Scientist: The target is a GroES-like protein from Strongyloidea: MSMRAAIVKRFGGPETISIVSDLPRPVIKTGKQVLVRVAAAGVNPVDTYIREGQYAVLPTLPYTPGRDGAGIVEEVGEDVSHVKVGDRVYFLANHTGSAAEYCLTDKMLPPKKAPAWESRI

The starting minibinder is: SYDEAWERALRLADRLMQEARDKGITNVTFFVVFDEEKGEIEVVKVVDDDGEITEEVVAVIEYEPS

Computed backbone of the complex, before any changes:
């Protein structure tokens, strides 16, 4: 299974962000994980620091950026009871980056800051 | 192309976030949002003014169906 995603191959300016169409789709590996079909990818100050290489803990290159996002639950791990497939969620991208068609996460966030993406899809 | 539109939207959102960051603005986030009905990718600015959330579409990038 593959997907489209953003990648950063070297730390630098915004021009280091590119799109690939053949990144492996994340697979749920633990019972707590949720796979989300991303509708909106967040861009926060931390994302710009990481892209520049100016952060305390840096990802291994290449990486997919994005610390938060919003979308629809595609798949849930066997221990997940707080969301279900088809739910609209805002999430922290704590396993894979949110600038991708799919994002693996185990941290749901309150929807306060998410844009009204649902009216767009 | 779709990939070009996505790339442009992400780079723009990242640049705008960096500009806000550099100015010390702390209550702004950007989102890159897919609008499949319109064949568009939008850059949406979200501002949190003491709990009052507002959204502004700051760019719309159209793409041709693949």
């Amino acid at each position: 299974m593959s997907m489209r995603a953003a990648i950063v191959k070297r730390f630098g300016g915004p021009e280091t962000i590119s799109i690939v169409s053949d990144l492996p789709r994340p697979v749920i590996k633990t019972g707590k994980q949720v796979l989300v079909r991303v509708a909106a990818a967040g861009v926060n100050p931390v994302d710009t620091y990481i892209r520049e290489g100016q952060y305390a803990v840096l990802p291994t290159l290449p990486y997919t950026p994005g610390r938060d996002g919003a979308g629809i639950v595609e798949e849930v791990g066997e221990d997940v009871s707080h969301v279900k497939v088809g739910d609209r969620v805002y999430f922290l991208a704590n396993h894979t980056g949110s600038a991708a068609e799919y994002c693996l996460t185990d941290k749901m966030l309150p929807p306060k800051k998410a844009p009204a993406w649902e009216s767009r899809i | 192309s779709y990939d070009e539109a996505w790339e442009r939207a992400l780079r723009l959102a990242d640049r705008l976030m960096q500009e806000a960051r550099d100015k010390g603005i702390t209550n702004v986030t950007f989102f890159v949002v897919f609008d499949e009905e319109k064949g568009e990718i939008e850059v949406v600015k979200v501002v949190d003014d003491d709990g009052e959330i507002t959204e502004e579409v700051v760019a719309v990038i159209e793409y041709e169906p693949s």

Colleague: Every structure and effect on binding here comes from computation, not experiment.

Scientist: The first candidate makes binder edits E7→L and Q18→E. In the helix, E7 touches target S18, while Q18 touches target T48 and hydrogen-bonds to R51. Is binding unchanged?

Colleague: Yes, predicted binding is about the same, so the start remains our baseline. L7 reaches target I17, S18 and I19. E18 forms a salt bridge with target R51 but sits near the negative E52, so attraction and repulsion may cancel.

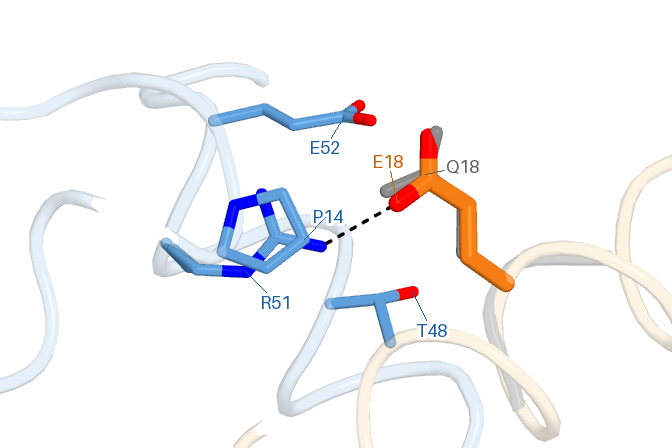
Binder edit Q18→E, with the old side chain gray and the new one orange, beside target T48, R51 and E52 in blue. Only one of the repeated predictions is pictured each time, with dashes for its possible hydrogen bonds; the discussion ignores those that don't recur across predictions.

Scientist: Binder L10 rests against target I17 and A99. Binder R11 touches target P14, E15 and I17, hydrogen-bonding to the backbone of the last two. How do L10→M and R11→G affect recognition?

Colleague: Predicted recognition looks essentially the same, and neither edit is kept. M10 preserves leucine's contacts, while G11 only grazes target P14. The arginine's hydrogen bonds seem dispensable, at least alongside M10.

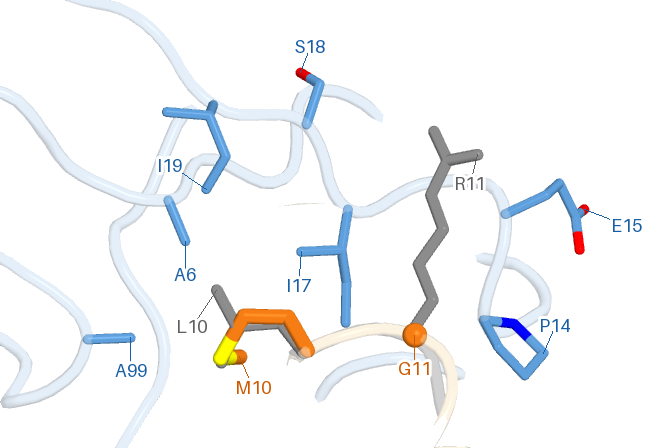
Binder edits L10→M and R11→G with target P14, E15, I17 and A99.

Scientist: In the binder's first strand, F31 lies against target A40, A41, G42 and Y90, and V32 shares a backbone hydrogen bond with target A41. Are F31→I and V32→I favourable?

Colleague: They are neutral in the prediction, so the baseline stands. I31 touches target W117 instead, and I32 keeps the backbone bond. Isoleucine suits strands, which probably helps preserve the pairing.

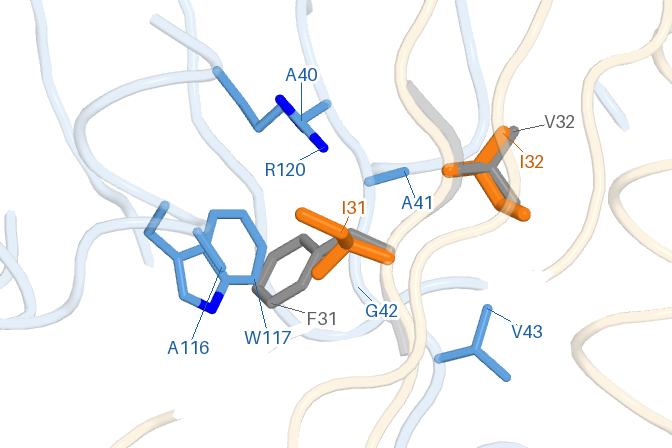
Binder edits F31→I and V32→I with target A40, A41, G42 and W117.

Scientist: On that strand, F30 and F34 pair through their backbones with target V43 and A39, respectively. What is the expected effect of F30→Q with F34→L?

Colleague: They are expected to have essentially no effect, and the baseline stays. Both hydrogen bonds persist, plausibly because they do not directly involve the side chains.

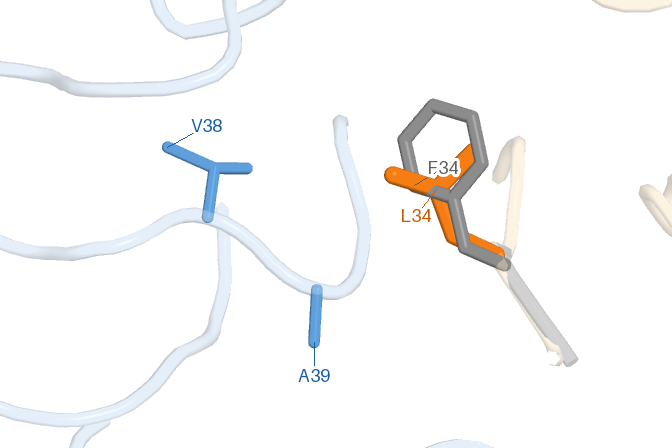
Binder edit F34→L beside target V38 and A39.

Scientist: E55, in the binder's third strand, touches target P115 and hydrogen-bonds to the backbone of A116. Does E55→F leave binding unchanged?

Colleague: No, predicted binding goes up, and this becomes the baseline. F55 lies against target A116, W117 and R120, while binder F31 gains contacts with target D68, G69 and W117. The new ring may bury this patch better than a charged glutamate, though the shifts around F31 could also contribute.

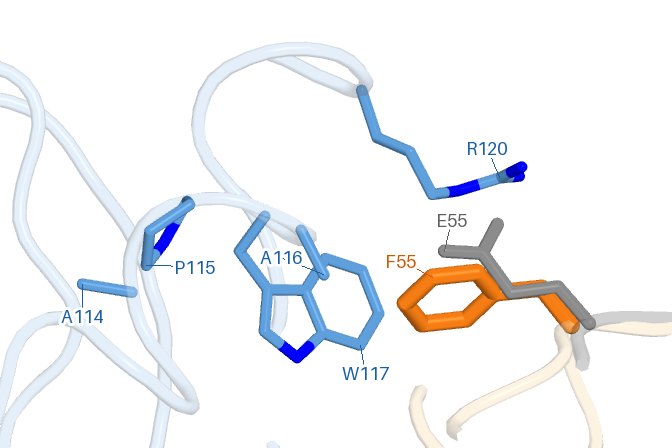
Binder edit E55→F with target P115, A116, W117 and R120.

Scientist: Back in the helix, R11 hydrogen-bonds to the target backbone at E15 and I17, and Q18 to target R51. What do R11→I and Q18→R do to recognition?

Colleague: Predicted recognition suffers, so both are dropped. I11 touches only target P14. R18 meets target P14 and T48 but brings its positive charge close to R51. Since an earlier candidate tolerates losing R11, repulsion is the likelier cause, although the edits are not separated.

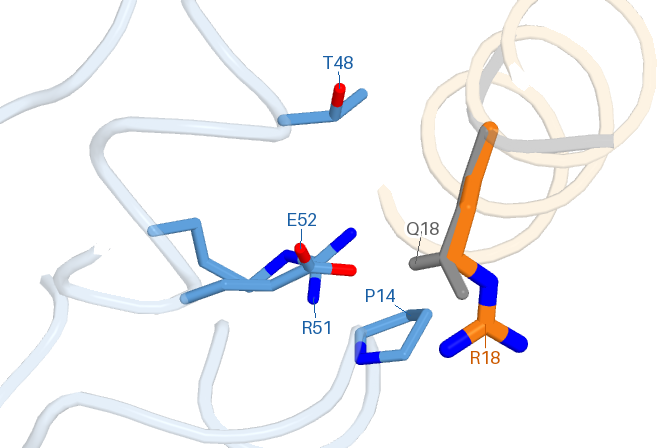
Binder edit Q18→R with target P14, T48, R51 and E52.

Scientist: The next candidate combines F31→M and F34→L. Binder F31 now contacts target A40, A41, G42, D68, G69 and W117, while F34 touches target A39 and pairs with its backbone. Is this change favourable?

Colleague: Yes, it is predicted to be favourable, and both edits join F55 in the baseline. M31 only brushes target A40, A41 and G42, L34 keeps the backbone bond, and binder L10 regains a contact with target A99 lost with E55→F. The contacts do not readily explain the gain, and neither edit can take sole credit.

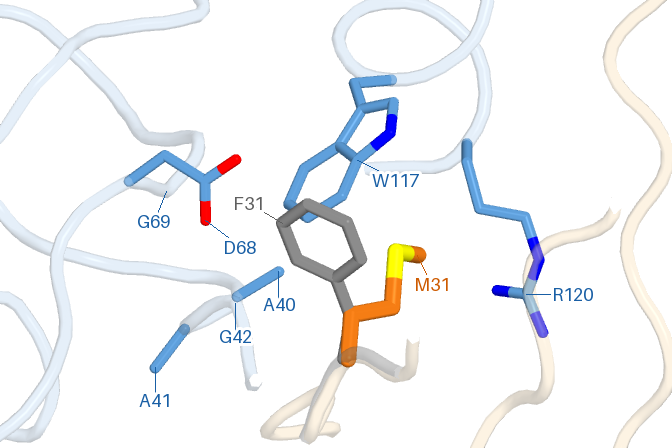
Binder edit F31→M with target A40, A41, G42, D68, G69 and W117.

Scientist: What should I expect from F30→A, given that binder F30 meets the target only through its backbone bond to V43?

Colleague: It is expected to diminish binding, so F30 stays. The backbone bond survives, but binder M17 loses target T48, and binder T29 trades its packing on target N44 for hydrogen bonds to V43 and N44. Glutamine is tolerated here in an earlier pair, so a ring seems unnecessary. Alanine may be too small to support the strand.

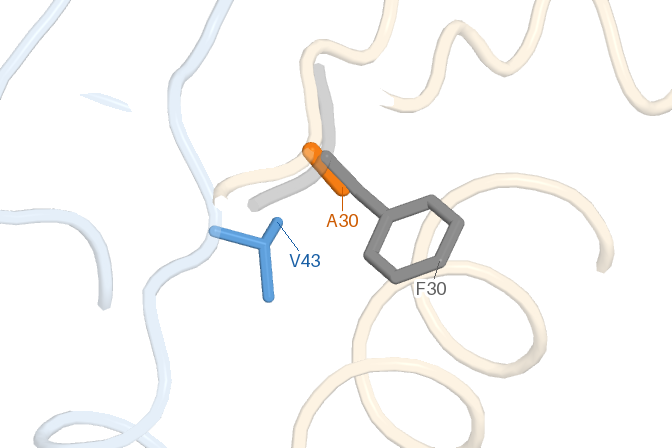
Binder edit F30→A beside target V43.

Scientist: Binder L10 touches target I17 and A99, and Q18 contacts target T48 and R51. Do L10→T and Q18→K leave binding as it is?

Colleague: No, computed binding goes down, and the baseline holds. T10 keeps only target I17, while K18 leaves target T48 and R51 for a salt bridge with E52. That bridge apparently cannot repay the lost contacts, though either edit could be responsible.

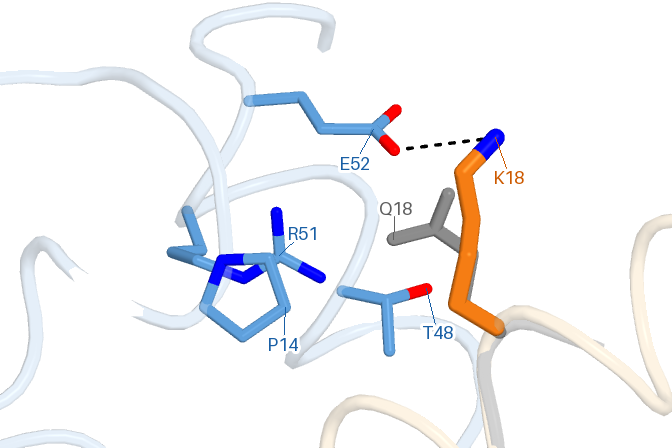
Binder edit Q18→K with target T48, R51 and E52.

Scientist: R15 in the binder's helix scarcely reaches target P14, and V33 in its first strand rests on target A40. How does recognition respond to R15→K with V33→F?

Colleague: It suffers in the prediction, and neither is retained. K15 settles against target P14, and F33 adds target W117, R120 and I121 to its A40 contact. The ring may crowd that region, but the added contacts alone do not explain the decline.

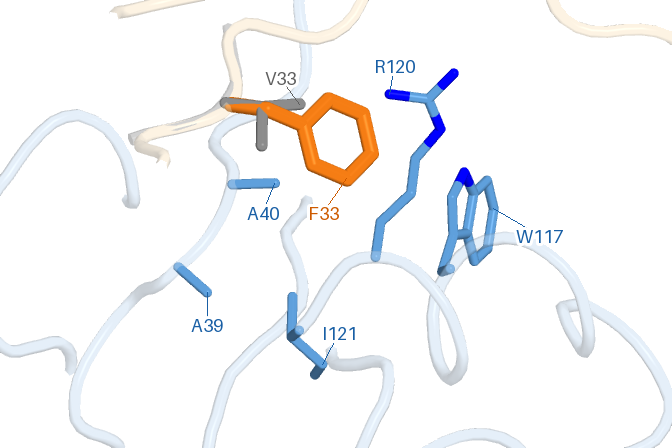
Binder edit V33→F with target A40, W117, R120 and I121.

Scientist: Binder V32 still pairs with the backbone of target A41. Is V32→F a favourable edit?

Colleague: No, it is predicted to be strongly unfavourable, so valine stays. F32 keeps the bond and presses against target A41 and A99, while binder W6, E7 and L10 lose target E101, S18 and A99, respectively. The ring probably intrudes where the binder's helix needs to sit, whereas the smaller isoleucine seen earlier can fit.

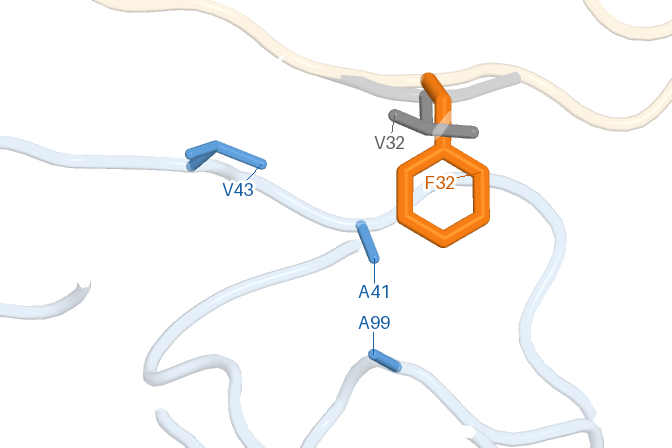
Binder edit V32→F with target A41, V43 and A99.

Scientist: W6 in the binder's helix touches target R4, I19, A100 and E101, and binder F55 now touches only target A116. What is expected of W6→M with F55→K?

Colleague: No real effect on binding is expected, and the baseline is unchanged. M6 retains just target I19, and K55 still meets target A116. Neither aromatic side chain appears essential in this background, although opposing effects could be hidden within the pair.

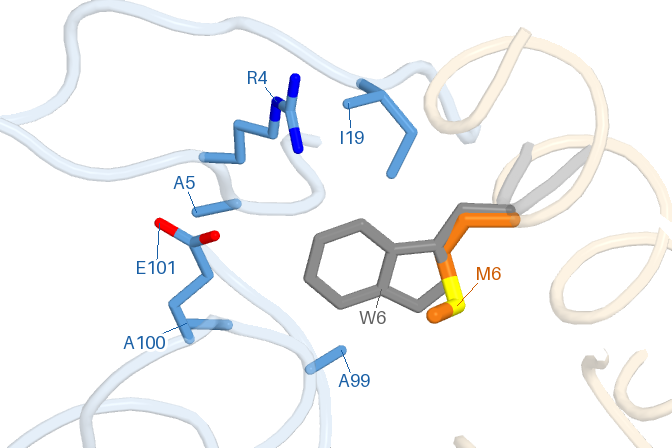
Binder edit W6→M with target R4, I19, A100 and E101.

Scientist: Take F30→I with V33→Y, where binder F30 pairs with target V43 and V33 touches target A40. Does binding stay the same?

Colleague: No, modelled binding falls, so both are set aside. I30 keeps its backbone bond. Y33 touches target A40, R120 and I121 and hydrogen-bonds to the backbone of W117. This echoes the F33 candidate and suggests that large rings fit poorly here, but each comes with a second edit.

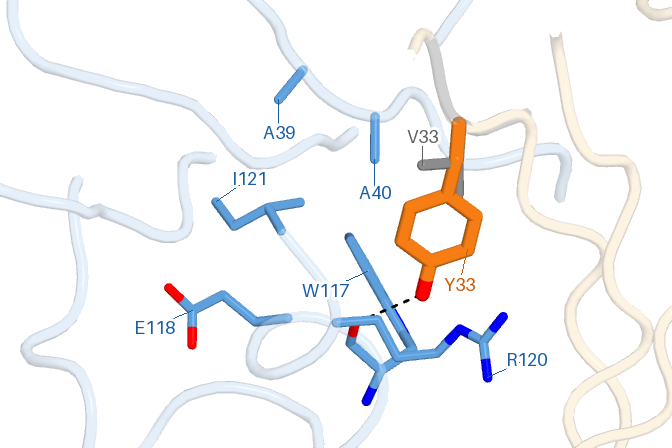
Binder edit V33→Y with target A40, W117, R120 and I121.

Scientist: E42, in the binder's second strand, forms a salt bridge with target R120. How does E42→P affect recognition?

Colleague: Recognition is predicted to suffer, and E42 remains. Proline makes no lasting contact with the target. Losing the charge pair is a likely cause, and proline may also disturb the strand because it lacks a backbone amide hydrogen.

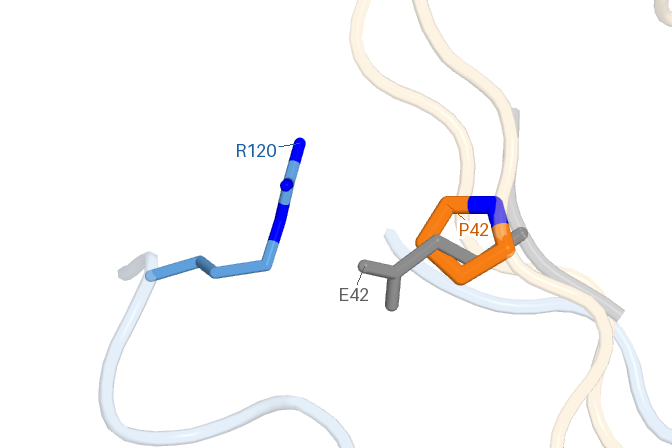
Binder edit E42→P beside target R120.

Scientist: Binder M31 only skims target A40, A41 and G42. Would M31→E be favourable?

Colleague: No, the prediction is unfavourable, so methionine is kept. E31 makes only glancing contacts with target A40, A41, A114, A116 and W117. These neighbours are largely nonpolar, so glutamate probably gives up some water without gaining a charged partner.

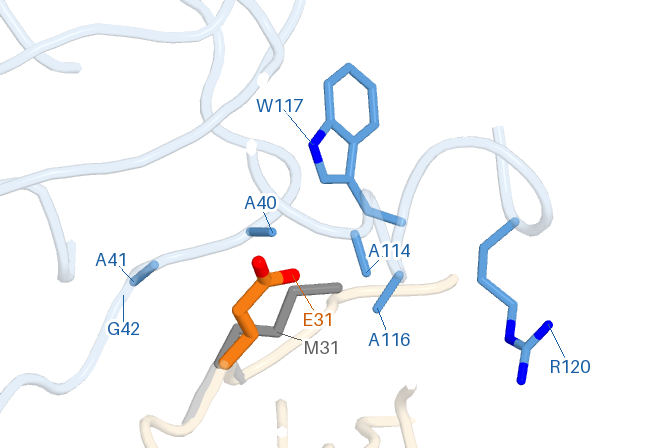
Binder edit M31→E with target A40, A41, A114, A116 and W117.

Scientist: A13 in the binder's helix sits against target V43. What is the expected effect of A13→M?

Colleague: It is expected to diminish binding greatly, and alanine stays. M13 touches target G42 as well as V43, right beside the strand pairing. There is probably too little room, so the longer side chain strains the fit.

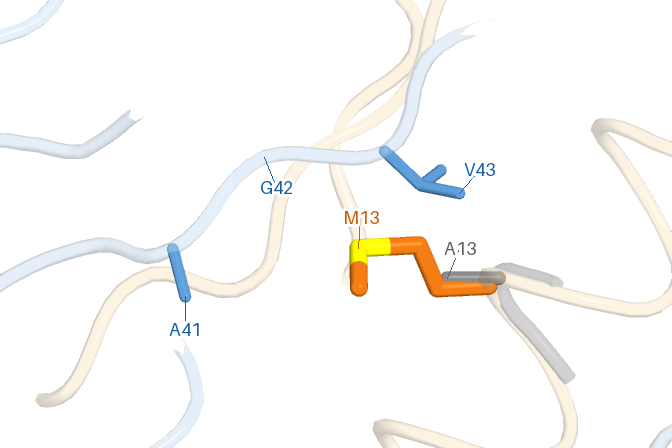
Binder edit A13→M with target A41, G42 and V43.

Scientist: Which design comes out best overall?

Colleague: The one carrying F31→M, F34→L and E55→F, which has a confidently modelled interface and is predicted to bind better than the start: SYDEAWERALRLADRLMQEARDKGITNVTFMVVLDEEKGEIEVVKVVDDDGEITFEVVAVIEYEPS

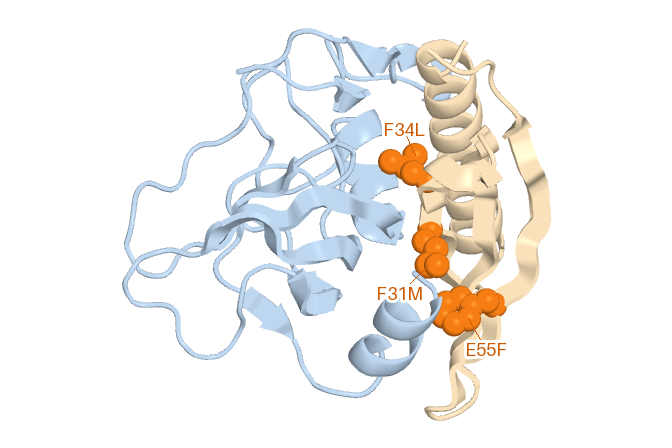
The whole final complex, with the target pale blue, the binder pale orange and binder side chains M31, L34 and F55 as orange spheres.

Scientist: What does this target want from a binder?

Colleague: The predictions favour a paired strand with a closely seated helix. Binder positions 30, 32 and 34 bond through their backbones to target V43, A41 and A39. Along the helix, nonpolar L10, A13 and M17 cover target I17, A99 and V43. Binder D3, D14 and R21 form salt bridges with target R4, R51 and E52, though no edit probes them.

For binder side chains, they favour a small residue at 13, valine or isoleucine at 32, and an uncharged, hydrophobic residue at 31, with methionine there and leucine at 34 doing best as a pair. Glutamine suits 18, glutamate at 42 complements target R120, and phenylalanine outperforms glutamate at 55.

Above all, they argue against bulk at binder positions 13 and 32, followed by alanine at 30, glutamate at 31 and proline at 42. Positive charge at 18 and aromatic rings at 33 also look best avoided, though that evidence comes only from paired edits.